A binder for this site has to satisfy two kinds of chemistry at once. The target offers greasy strand residues and exposed aromatic rings, but charged side chains of both signs sit among them, and strand backbone is open to hydrogen bonding. Too much grease leaves the charges unanswered, while too much polarity wastes the grease.

The target is a monooxygenase from Thermoproteaceae, and the sequence shown may be one domain of it. The binder is a 68-residue minibinder. No laboratory affinity measurement supports the outcomes below; they are predictions, as are the structures.

Target sequence: MVGYTVIGAGIAGLVLAQELKRLGASVEVIEYRERVGGIHALQPELAGLAEAASAELGVKLGASAVRVGDEIYAVGRDWHEKLGSSAVAATGFRAATLPELGIYGDRPAGVYVHQAVMDMMLYGLLPGRRVVVYGDNPYAAILSAELLRRGCEVKLVIAGDADASLGGLDVIRGSIKYVKGRDRVRGVLVNGEWVAADSLVVSFFKPFNPFPELRGVGQAVIDTYDSSVVMESSRILARELAAGGGGEAIEIDSDVPIYPGSKVSRDSRRIIVLIRSGVLFINDKEYVVRNGPAVVELPDVERAVIRGGPP

Starting binder sequence: MSEEEEFYMEKSEELALLMIKYAESKDPEDLKDILEFAKKHPYGHPLFEPAYRVAASILIDAIEKLKK

A model of the two together, with the target as the first chain:
């Protein structure tokens, strides 16, 4: 029986574990939080899917995967175990930091990352009374709506063109350059104007696999906010792992980034192209990507050549 | 990986070693090392946060056991 440890009980990790189990593998899931669902816990349908998958799986909550030397360990409250090369990183996005975002000024109390605020709310706590949420993605709007529902006064600052059309939100399109406050946030500089606030929540994310020797899945390796793409990445990886490197493969020569890699089983023939939009040619056949990253099914061939075209 | 990311990945390893030591010994003296680490490194970086959360759970659990 082939055994896998999935690091993370977000949607990607749970779907991966569920599919591996259905394909005949022994699977355990570890999660450092005391709940499943990760970043999607504020989206009721996805939270429900996470709970349902968890009910059929053995999820070890309150356990972190960490590197110790050249090994990876799972460490819980009163136990530890060494993880093998069959572990998979389903660790999700990491938060961006203030330096990465070019936010200057004071570093007072009251500046939080998105994930920390989600954790506060699990324990009935709030980040402040007058909250500014700053992000470039639809999760920022989802968090803002939940804070508003819980009684915070909320302003949402959206960088770029992310969807912020949830009703009842006070939305500003723009950027934050400065934070002020001696001992706690008193305001933030939005489009050159000071906005009074007692907290700033930064809702910016980056794919990051902290264990590069391990296969990654979902938002650890794919920059997407589309949960269907997240879940399909898990299904693709489960099939590739279950095939065990056996059988015929498609060799992929691509000038655009792809997941899971330059080789996929001919039984699967599915990949994810990691572009937002554009035209691709796969063995001279045209494919149009409108809302990428997107799932693509390859022809049943030994070699697929993928080339990006002019926009 | 940035220098900041490397620093906090290294800190998570240091904390993991302390947690493993306590998990093996069950000795309350080894909790002091975890507590002193947390005092010295109170900053929660995203790459450090998972280890920190588990360490906090260990300390809270120990405090609750002392109340019994």
């Amino acid at each position: 029986m082939v055994g896998y440890t999935v690091i993370g009980a977000g949607i990607a990790g749970l779907v991966l574990a569920q599919e591996l189990k259905r394909l005949g593998a022994s699977v355990e899931v570890i999660e450092y939080r005391e709940r499943v669902g990760g970043i999607h816990a504020l989206q009721p349908e996805l939270a429900g899917l996470a709970e349902a998958a968890s009910a059929e799986l053995g999820v070890k909550l309150g356990a972190s995967a960490v590197r110790v030397g050249d090994e990876i360990y799972a460490v819980g409250r009163d136990w530890h175990e060494k993880l093998g090369s069959s572990a998979v990183a389903a660790t999700g996005f990491r938060a961006a930091t203030l330096p990465e975002l070019g936010i200057y000024g004071d570093r007072p109390a009251g500046v939080y990352v998105h994930q920390a605020v989600m954790d506060m709310m699990l324990y009935g706590l709030l980040p402040g009374r007058r909250v500014v949420v700053y992000g470039d993605n639809p999760y920022a709007a989802i968090l803002s709506a939940e804070l508003l529902r819980r009684g915070c006064e909320v302003k949402l600052v959206i960088a770029g063109d992310a969807d912020a059309s949830l009703g009842g939100l006070d939305v500003i399109r723009g950027s934050i350059k400065y934070v002020k406050g001696r001992d706690r946030v008193r305001g933030v500089l939005v489009n050159g104007e000071w906005v009074a606030a007692d907290s700033l929540v930064v809702s910016f994310f980056k794919p990051f696999n902290p264990f590069p020797e391990l296969r990654g899945v979902g938002q650890a390796v794919i920059d997407t906010y589309d949960s269907s793409v997240v879940m399909e990445s898990s299904r693709i990886l489960a099939r590739e792992l279950a095939a065990g490197g056996g059988g015929e493969a498609i060799e992929i020569d691509s000038d655009v980034p792809i997941y899971p890699g330059s080789k996929v089983s001919r039984d699967s023939r599915r990949i994810i192209v990691l572009i937002r939009s554009g035209v691709l040619f796969i063995n001279d056949k045209e494919y149009v990507v409108r809302n990428g990253p997107a799932v693509v099914e390859l022809p049943d061939v030994e070699r697929a050549v993928i080339r990006g075209g002019p926009p | 990986m940035s220098e900041e990311e490397e620093f906090y990945m290294e800190k998570s390893e240091e904390l993991a070693l302390l947690m493993i030591k306590y998990a093996e010994s069950k000795d309350p003296e080894d909790l002091k090392d975890i507590l002193e680490f947390a005092k010295k490194h109170p900053y929660g970086h995203p790459l450090f946060e998972p280890a920190y959360r588990v360490a906090a759970s260990i300390l809270i659990d120990a405090i609750e056991k002392l109340k019994k």

On the target, Val66, Val68 and Val75 supply grease, Tyr32, Trp79 and Phe208 supply rings, and Arg67, Arg77, Arg94, Glu34, Asp78 and Asp119 supply charge. The binder's helix 1 lies along the strands, its helix 3 runs past Tyr32 and Arg77, and the loop before helix 3 reaches Phe208. Each variant is built on the best design so far, called the parent.

## Variant 1: positions 13, 23, 47 and 50

Is binding to the target preserved in the Glu13Trp/Ala23Asn/Leu47Ser/Pro50Gln variant?

Result: No, it is predicted to be greatly reduced, so the starting design remains the parent.

In the parent, Glu13 on helix 1 touches target Arg67 and Val68, and its side chain hydrogen-bonds to the backbone of Gly69. Further along the helix, Ala23 meets Asp78 and Trp79. Leu47, in the loop, covers Phe208, and Pro50, at the start of helix 3, rests on Tyr32. The model gives no reliable placement for the variant, so its new contacts can't be read. Small, polar Ser47 probably covers Phe208 less well than leucine, but four mutations arrive together and none can be singled out.

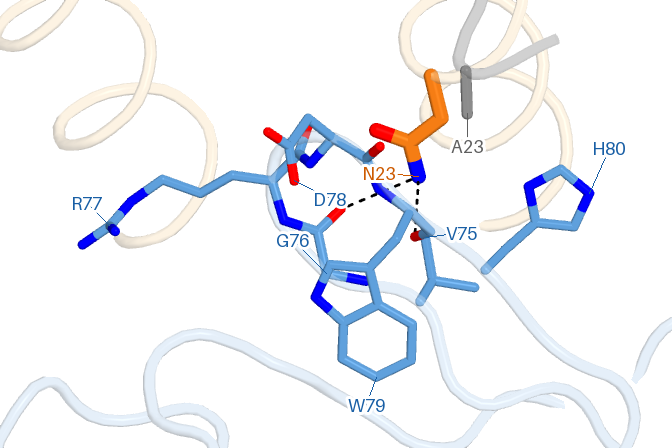
Close-up of Ala23Asn, with the old side chain in gray, the new one in orange and target residues Val75, Gly76, Arg77, Asp78, Trp79 and His80 in blue. Each close-up shows one of several predicted models, with close polar atoms joined by dashes; some don't hold up in repeat predictions, and the text doesn't count them.

## Variant 2: position 53

Is Arg53Ile expected to be affinity-enhancing or affinity-reducing?

Result: It is expected to be enhancing, and the variant becomes the new parent.

Arg53 sits on helix 3, where it touches target Tyr32 and forms a salt bridge with Asp119. Ile53 gives up the salt bridge and keeps Tyr32. Nearby, binder Val54 now also reaches Tyr32 and Gly62, and Ser57 hydrogen-bonds to Glu34, while Glu13 loses its contact with Arg67. This is a single mutation, so the predicted gain belongs to it. A likely reason is that a greasy side chain suits the ring of Tyr32 better than a charged one does.

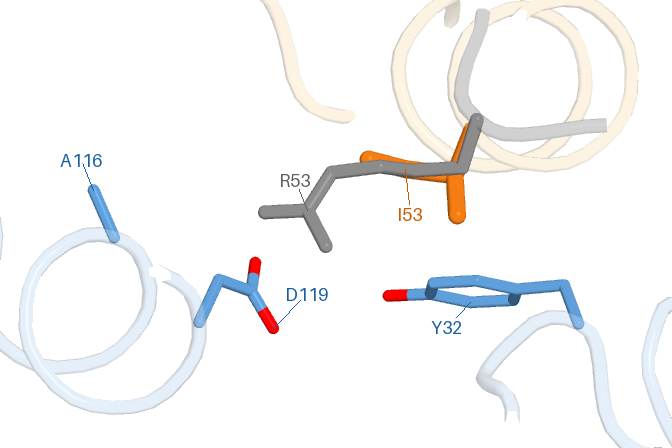
Close-up of Arg53Ile with target residues Tyr32, Ala116 and Asp119.

## Variant 3: positions 17, 47 and 57

Could Leu17Lys/Leu47Tyr/Ser57Tyr weaken the interaction with the target?

Result: Unlikely; the prediction is that it strengthens it, and the variant becomes the parent.

Lys17 on helix 1 still touches target Val68, as leucine did. Tyr47 in the loop keeps Phe208 and adds Pro210. On helix 3, Ser57 hydrogen-bonds to Glu34 and Arg77; Tyr57 instead bonds to the backbone of Glu34 and lies against Glu34, Gly62 and Arg77. Elsewhere, binder Glu49 gains a hydrogen bond to Tyr32, and Asp61 a salt bridge with Arg77. The larger tyrosines plausibly help by covering more of the target, though the three mutations are not separated.

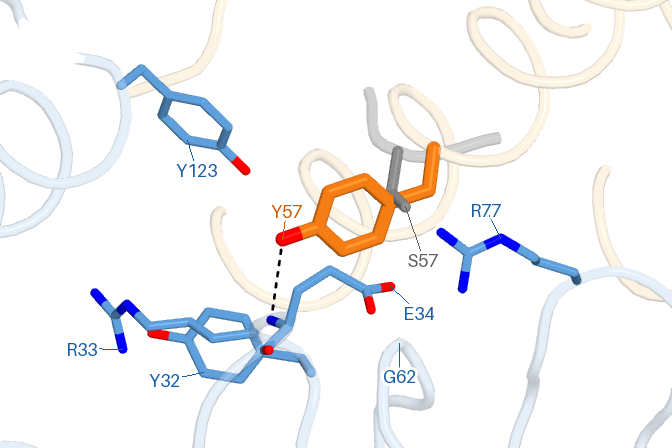
Close-up of Ser57Tyr with target residues Tyr32, Arg33, Glu34, Gly62, Arg77 and Tyr123.

## Variant 4: positions 19, 23, 47 and 58

Is Met19Thr/Ala23Val/Tyr47Ile/Ile58Ala an upgrade?

Result: No, it is predicted to be a severe downgrade, and the parent is unchanged.

Met19 on helix 1 covers target Val75, and Ile58 on helix 3 lies against Arg77. Thr19 and Ala58 hold neither contact. Val23 trades Asp78 and Trp79 for His80, while Ile47 keeps Phe208, loses Pro210 and meets Arg94. Binder Glu5 does gain a salt bridge with Arg94, evidently not enough to compensate. The shorter side chains at 19 and 58 probably leave part of the target uncovered, but the share of each mutation is unknown.

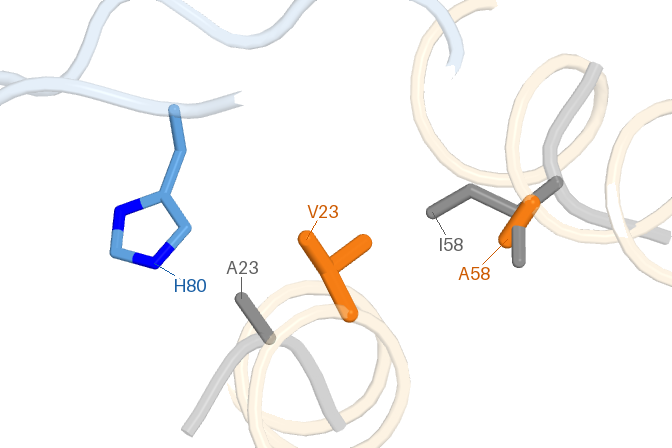
Close-up of Ala23Val and Ile58Ala near target residue His80, with the old binder laid onto the new pose.

## Variant 5: positions 46, 49 and 57

I would like to ask, if you don't mind, whether Pro46Asn/Glu49Trp/Tyr57Leu is bad news for the binding of the binder.

Result: Yes, the prediction is very bad news, and the parent stays.

Loop residue Pro46 touches target Arg94 and Phe208; Asn46 has only marginal contact with Ala95 and Val113. Glu49, on helix 3, pairs with Arg33 and hydrogen-bonds to Tyr32, despite having Asp119's like charge nearby. Trp49 keeps no lasting contact. Leu57 still meets Glu34 and Arg77 and reaches Tyr123, but loses the hydrogen bond to Glu34's backbone. Uncharged tryptophan cannot replace the salt bridge to Arg33, which may be part of the problem. The whole pose also shifts, so the causes remain tangled.

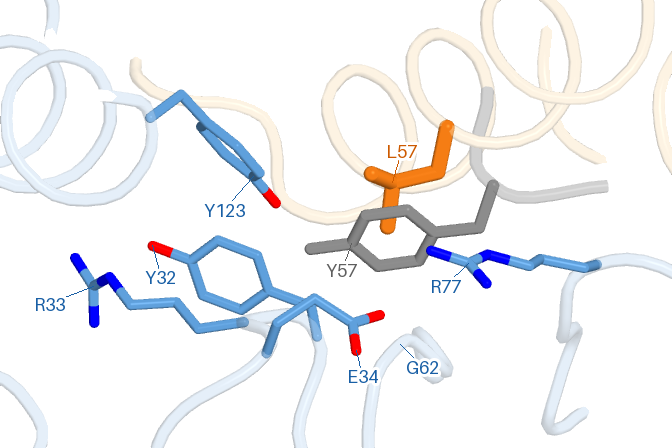
Close-up of Tyr57Leu with target residues Tyr32, Arg33, Glu34, Gly62, Arg77 and Tyr123.

## Variant 6: positions 13, 24 and 49

Can the Glu13Arg/Glu24Gly/Glu49Ser variant out-bind the parent?

Result: No, it is predicted to fall far short, and the parent holds.

All three mutations remove a negative charge from the binder. In the parent, Glu13 touches target Val68 and bonds to Gly69's backbone, Glu24 on helix 1 hydrogen-bonds to His80, and Glu49 pairs with Arg33. The variant has no dependable modelled pose, so what replaces these contacts is unknown. Arg13 would bring a positive charge close to the target's own Arg67, a likely source of repulsion, though the other two mutations may matter as much.

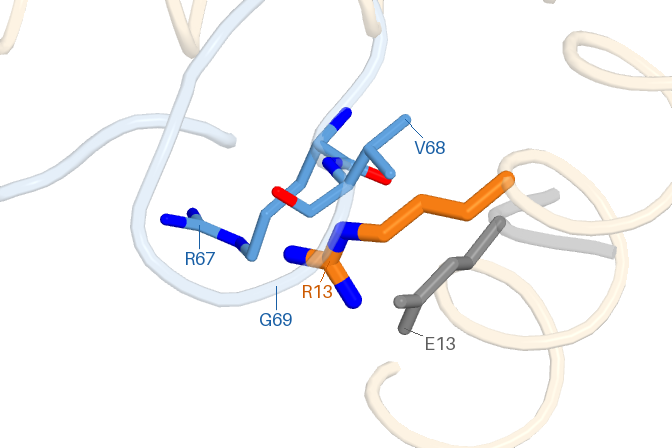
Close-up of Glu13Arg with target residues Arg67, Val68 and Gly69, the variant laid onto the earlier design's pose.

## Variant 7: positions 24 and 48

Is binding to the target preserved in the Glu24Asp/Phe48Tyr variant?

Result: Preserved and improved, according to the prediction, and the variant becomes the parent.

Asp24 keeps the hydrogen bond to target His80, but its shorter side chain no longer lies against that ring. Residue 48, at the start of helix 3, has no lasting target contact as either phenylalanine or tyrosine. The listed contacts therefore do not explain the gain, and the two mutations cannot be told apart. What can be said is that the acid at position 24 survives the change.

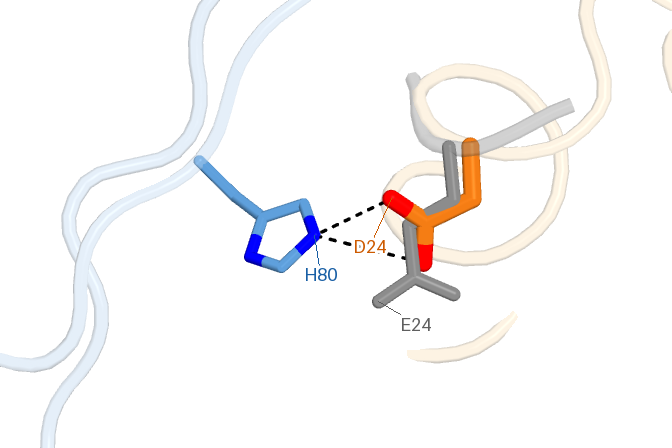
Close-up of Glu24Asp with target residue His80.

## Variant 8: positions 9, 23, 43 and 54

Is Met9Gln/Ala23Asn/Tyr43Pro/Val54Thr expected to be affinity-enhancing or affinity-reducing?

Result: It is expected to be enhancing, and it replaces the parent.

Gln9 on helix 1 settles on target Arg67, which methionine only grazed. Asn23 hydrogen-bonds to the backbone of Gly76 and Trp79 and still touches Asp78. On helix 3, Val54 makes only greasy contacts; Thr54 bonds to the backbone of Gly62 and Ser64 and to Ser64's side chain, while touching Val75 and Gly76. Pro43, in a loop, has no steady contact. Binder Tyr57 loses its bond to Glu34's backbone. Polar side chains that answer exposed strand backbone are a plausible reason for the gain, shared among mutations that are not isolated.

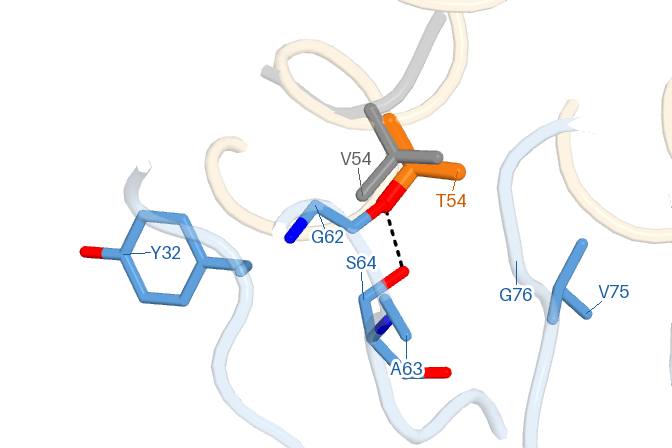
Close-up of Val54Thr with target residues Tyr32, Gly62, Ala63, Ser64, Val75 and Gly76.

## Variant 9: positions 17 and 51

Could Lys17Met/Ala51Tyr weaken the interaction with the target?

Result: Yes, it likely weakens it a great deal by prediction, and the parent remains.

Met17 touches target Val68 just as Lys17 does. On helix 3, Ala51 lies at the edge of Ser64 and Val66, and Tyr51 presses more fully on Val66. The losses appear elsewhere: binder Pro46 lets go of both Arg94 and Phe208. Bulky Tyr51 may push the nearby loop out of place, but Lys17Met is not ruled out as a contributor.

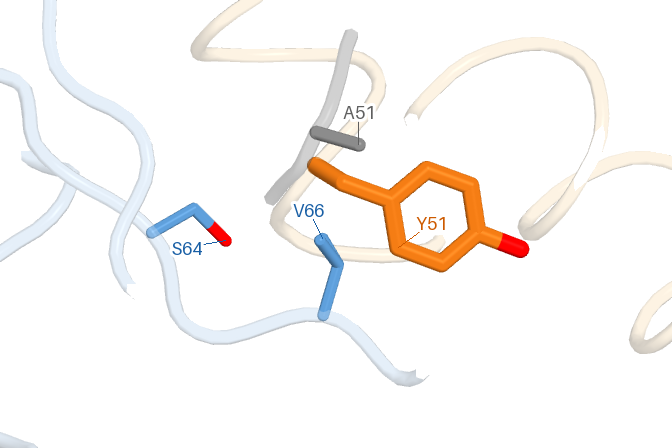
Close-up of Ala51Tyr with target residues Ser64 and Val66.

## Variant 10: positions 19, 23 and 57

Is Met19Tyr/Asn23Asp/Tyr57Lys an upgrade?

Result: No, the prediction is a steep downgrade, so the parent stands.

In the parent, Met19 covers target Val75, Asn23 bonds to the backbone of Gly76 and Trp79, and Tyr57 lies across Glu34, Gly62 and Arg77. None of the replacements has a trustworthy modelled position. Asp23 would place a negative charge beside the target's Asp78, so repulsion is a reasonable suspicion. The changes at 19 and 57 could be equally responsible.

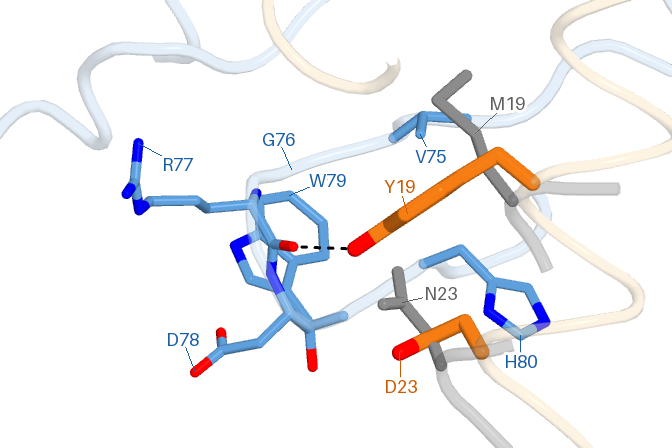
Close-up of Asn23Asp and Met19Tyr with target residues Val75, Gly76, Arg77, Asp78, Trp79 and His80.

## Variant 11: positions 24 and 26

I would like to ask, if you don't mind, whether Asp24Asn/Lys26Ile is bad news for the binding of the binder.

Result: Yes, it is predicted to be very bad news, and the parent is kept.

Asp24 hydrogen-bonds to target His80 and lies against it. Lys26, in the loop after helix 1, comes only lightly near Asp78. The variant's pose is too uncertain to show what becomes of either contact. Both mutations swap a charged side chain for a neutral one in a polar corner of the site, which may be the cost. Which one matters more is not resolved.

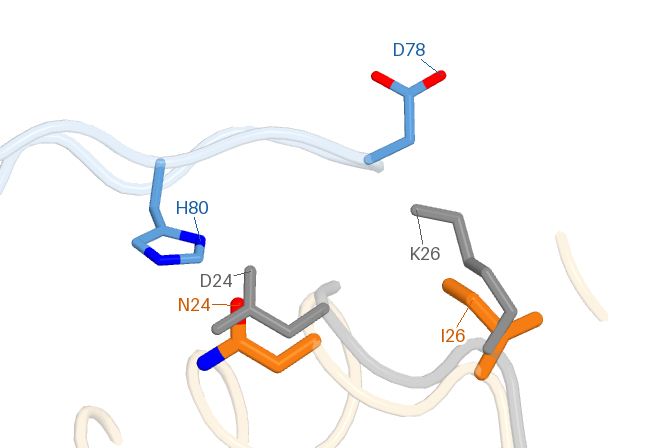
Close-up of Asp24Asn and Lys26Ile with target residues Asp78 and His80.

## Variant 12: positions 13 and 23

Can the Glu13Ser/Asn23Met variant out-bind the parent?

Result: No, it is predicted to tie, and the parent is retained.

Ser13 exchanges the bond to Gly69's backbone for one to Arg67's backbone and drops the contact with target Val68. Met23 loses the bonds to Gly76 and Trp79 but spreads over Val75, Asp78, Trp79 and His80. Binder Gln9 gains a hydrogen bond to Arg67, while Asp24 no longer lies against His80. Methionine's added greasy contact may roughly pay for the lost hydrogen bonds.

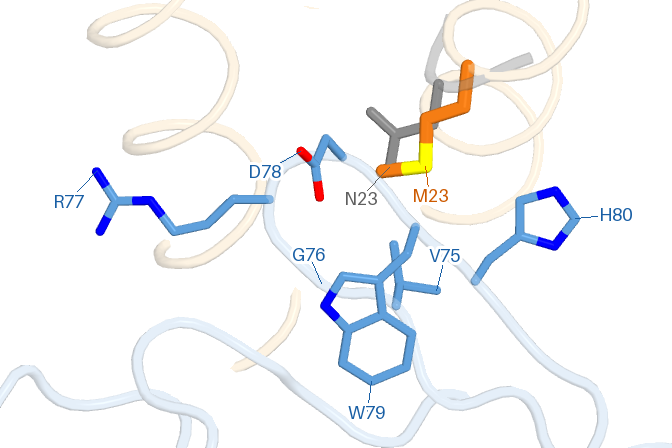
Close-up of Asn23Met with target residues Val75, Gly76, Arg77, Asp78, Trp79 and His80.

## Variant 13: positions 13, 19, 46 and 58

Is binding to the target preserved in the Glu13Asn/Met19Phe/Pro46Thr/Ile58Glu variant?

Result: No, it is much reduced in the prediction, and the parent does not change.

These mutations touch both helices and the loop. The parent's Glu13 bonds to Gly69's backbone, Met19 covers target Val75, Pro46 meets Arg94 and Phe208, and Ile58 lies against Arg77. Glu58 might have been expected to attract Arg77, so charge matching there does not explain the result. With no reliable pose and four mutations at once, the cause stays open.

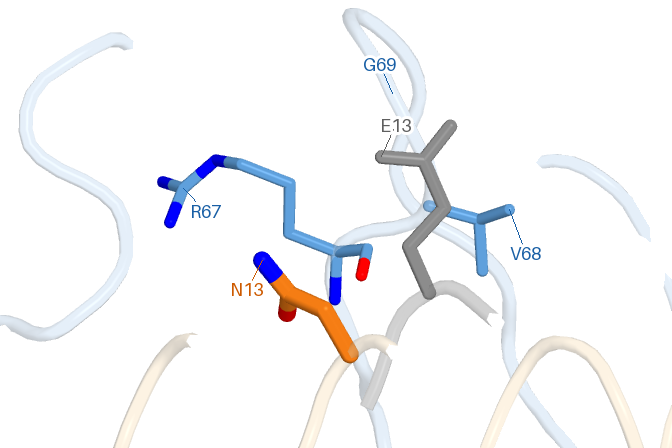
Close-up of Glu13Asn with target residues Arg67, Val68 and Gly69.

## Variant 14: positions 9, 49, 50 and 57

Is Gln9Glu/Glu49Gly/Pro50Tyr/Tyr57His expected to be affinity-enhancing or affinity-reducing?

Result: It is expected to be strongly reducing, and the parent is not replaced.

Several local contacts look sound. Glu9 forms a salt bridge with target Arg67, Tyr50 keeps Tyr32 and its own backbone's hydrogen bond to Ser64, and His57 holds tyrosine's contacts while adding a bond to Arg77. Gly49 has no steady contact. Unmutated Pro46, however, loses Arg94 and Phe208. That loss may contribute, but the contacts do not fully explain so large a drop.

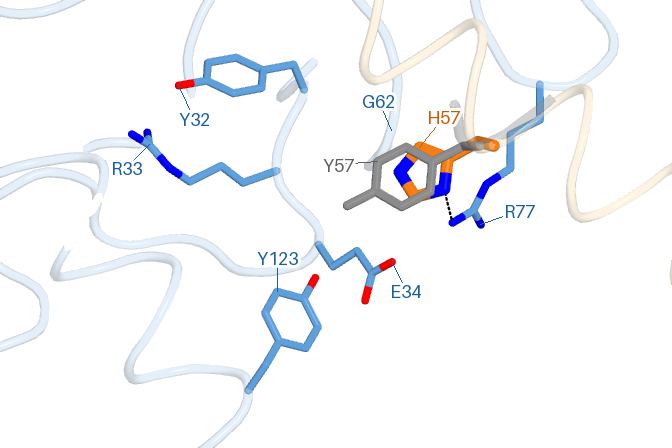
Close-up of Tyr57His with target residues Tyr32, Arg33, Glu34, Gly62, Arg77 and Tyr123.

## Variant 15: positions 19, 23, 26 and 53

Could Met19Gln/Asn23Gln/Lys26Val/Ile53Leu weaken the interaction with the target?

Result: Yes, by prediction it likely weakens it severely, and the parent stays in place.

Met19 covers target Val75, Asn23 bonds to the backbone of Gly76 and Trp79, and Ile53 rests on Tyr32. The variant's placement is not dependable, so the fate of these contacts is unknown. Polar Gln19 is probably a poorer partner for greasy Val75 than methionine, though the other three mutations may share the blame.

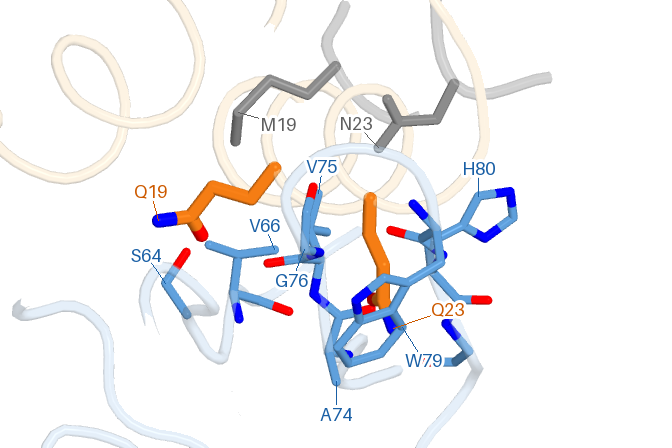
Close-up of Asn23Gln and Met19Gln with target residues Ser64, Val66, Ala74, Val75, Gly76, Trp79, His80 and Glu81, the variant laid onto the earlier design's pose.

## Variant 16: positions 50, 53, 57 and 58

Is Pro50Glu/Ile53Val/Tyr57Phe/Ile58Leu an upgrade?

Result: No, it is predicted to be a marked downgrade, and the parent is unaltered.

Most contacts on helix 3 survive: Val53 still meets target Tyr32, Phe57 still touches Glu34, Gly62 and Arg77, and Leu58 still reaches Arg77. Glu50 keeps Tyr32 but loses its backbone's hydrogen bond to Ser64. In the loop, Pro46 releases Arg94 and Phe208, and Tyr47 releases Pro210. Reduced cover around Phe208 may explain part of the loss, but no single mutation can be blamed.

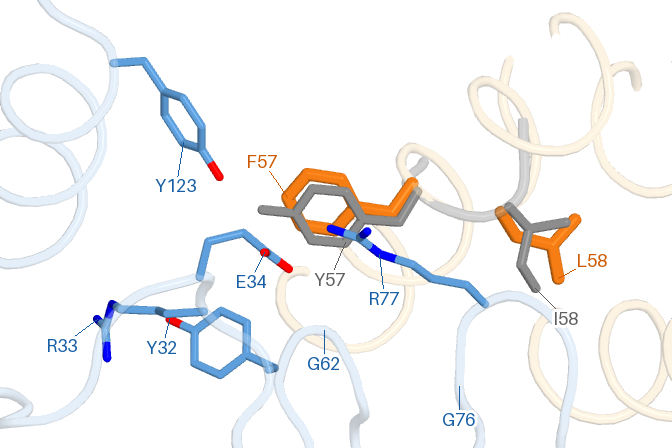
Close-up of Tyr57Phe and Ile58Leu with target residues Tyr32, Arg33, Glu34, Gly62, Gly76, Arg77 and Tyr123.

## Variant 17: position 13

I would like to ask, if you don't mind, whether Glu13Leu is bad news for the binding of the binder.

Result: Yes, the prediction is very bad news, and the parent is retained.

Leu13 keeps target Val68 but loses both Arg67 and the hydrogen bond to Gly69's backbone. Here the mutation stands alone, so the predicted loss is its own. Leucine offers neither a negative charge for Arg67 nor a polar group for the strand backbone, which probably accounts for the drop.

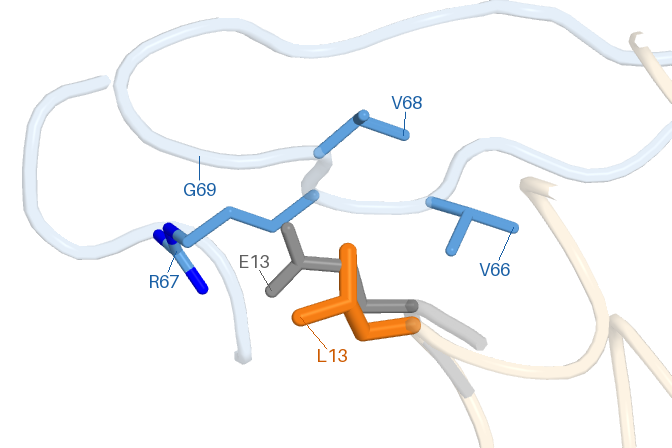
Close-up of Glu13Leu with target residues Val66, Arg67, Val68 and Gly69.

## The best design

The overall best is variant 8, which also carries the mutations of variants 2, 3 and 7. It is predicted to be far better than the starting design.

Final binder sequence: MSEEEEFYQEKSEELAKLMIKYNDSKDPEDLKDILEFAKKHPPGHPYYEPAYITAAYILIDAIEKLKK

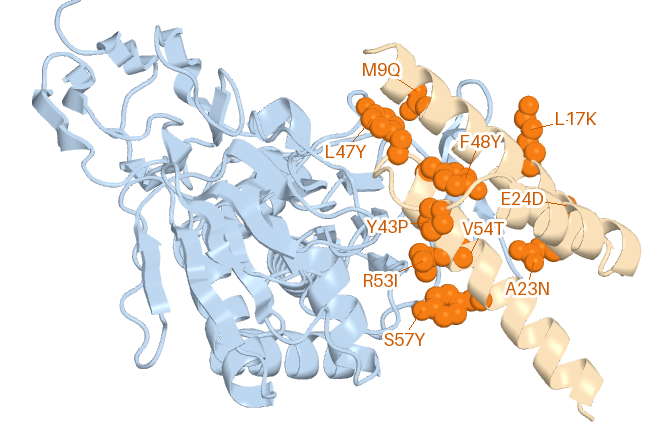
The whole final complex, with the target in pale blue, the binder in pale orange and the side chains that differ from the start as orange spheres.

## What this target wants from a binder

The predictions favor a binder that places grease and polarity residue by residue. On helix 1, position 13 needs a side chain that can hydrogen-bond to the strand backbone near Arg67 and Gly69. Glutamate serves well, leucine alone is costly, and serine is tolerated alongside Met23. Position 19 favors methionine over Val75; threonine, tyrosine, phenylalanine and glutamine appear only in losing groups. Position 23 suits asparagine, with methionine a possible alternative, and position 24 favors an acid facing His80.

In the loop, Pro46 and Tyr47 cover Arg94, Phe208 and Pro210. Pro46 loses its contacts in several losing variants, so it seems worth protecting.

On helix 3, position 53 wants grease against Tyr32; replacing arginine with isoleucine is the clearest single gain. Threonine at 54 answers the strand backbone, tyrosine at 57 covers Glu34, Gly62 and Arg77, and isoleucine at 58 adds cover on Arg77. Their alternatives were tried only in groups, so these preferences are less certain.

What to avoid is grease that silences a needed hydrogen bond, as at position 13, and, more tentatively, positive charge near Arg67, negative charge near Asp78, and changes that loosen the loop over Phe208.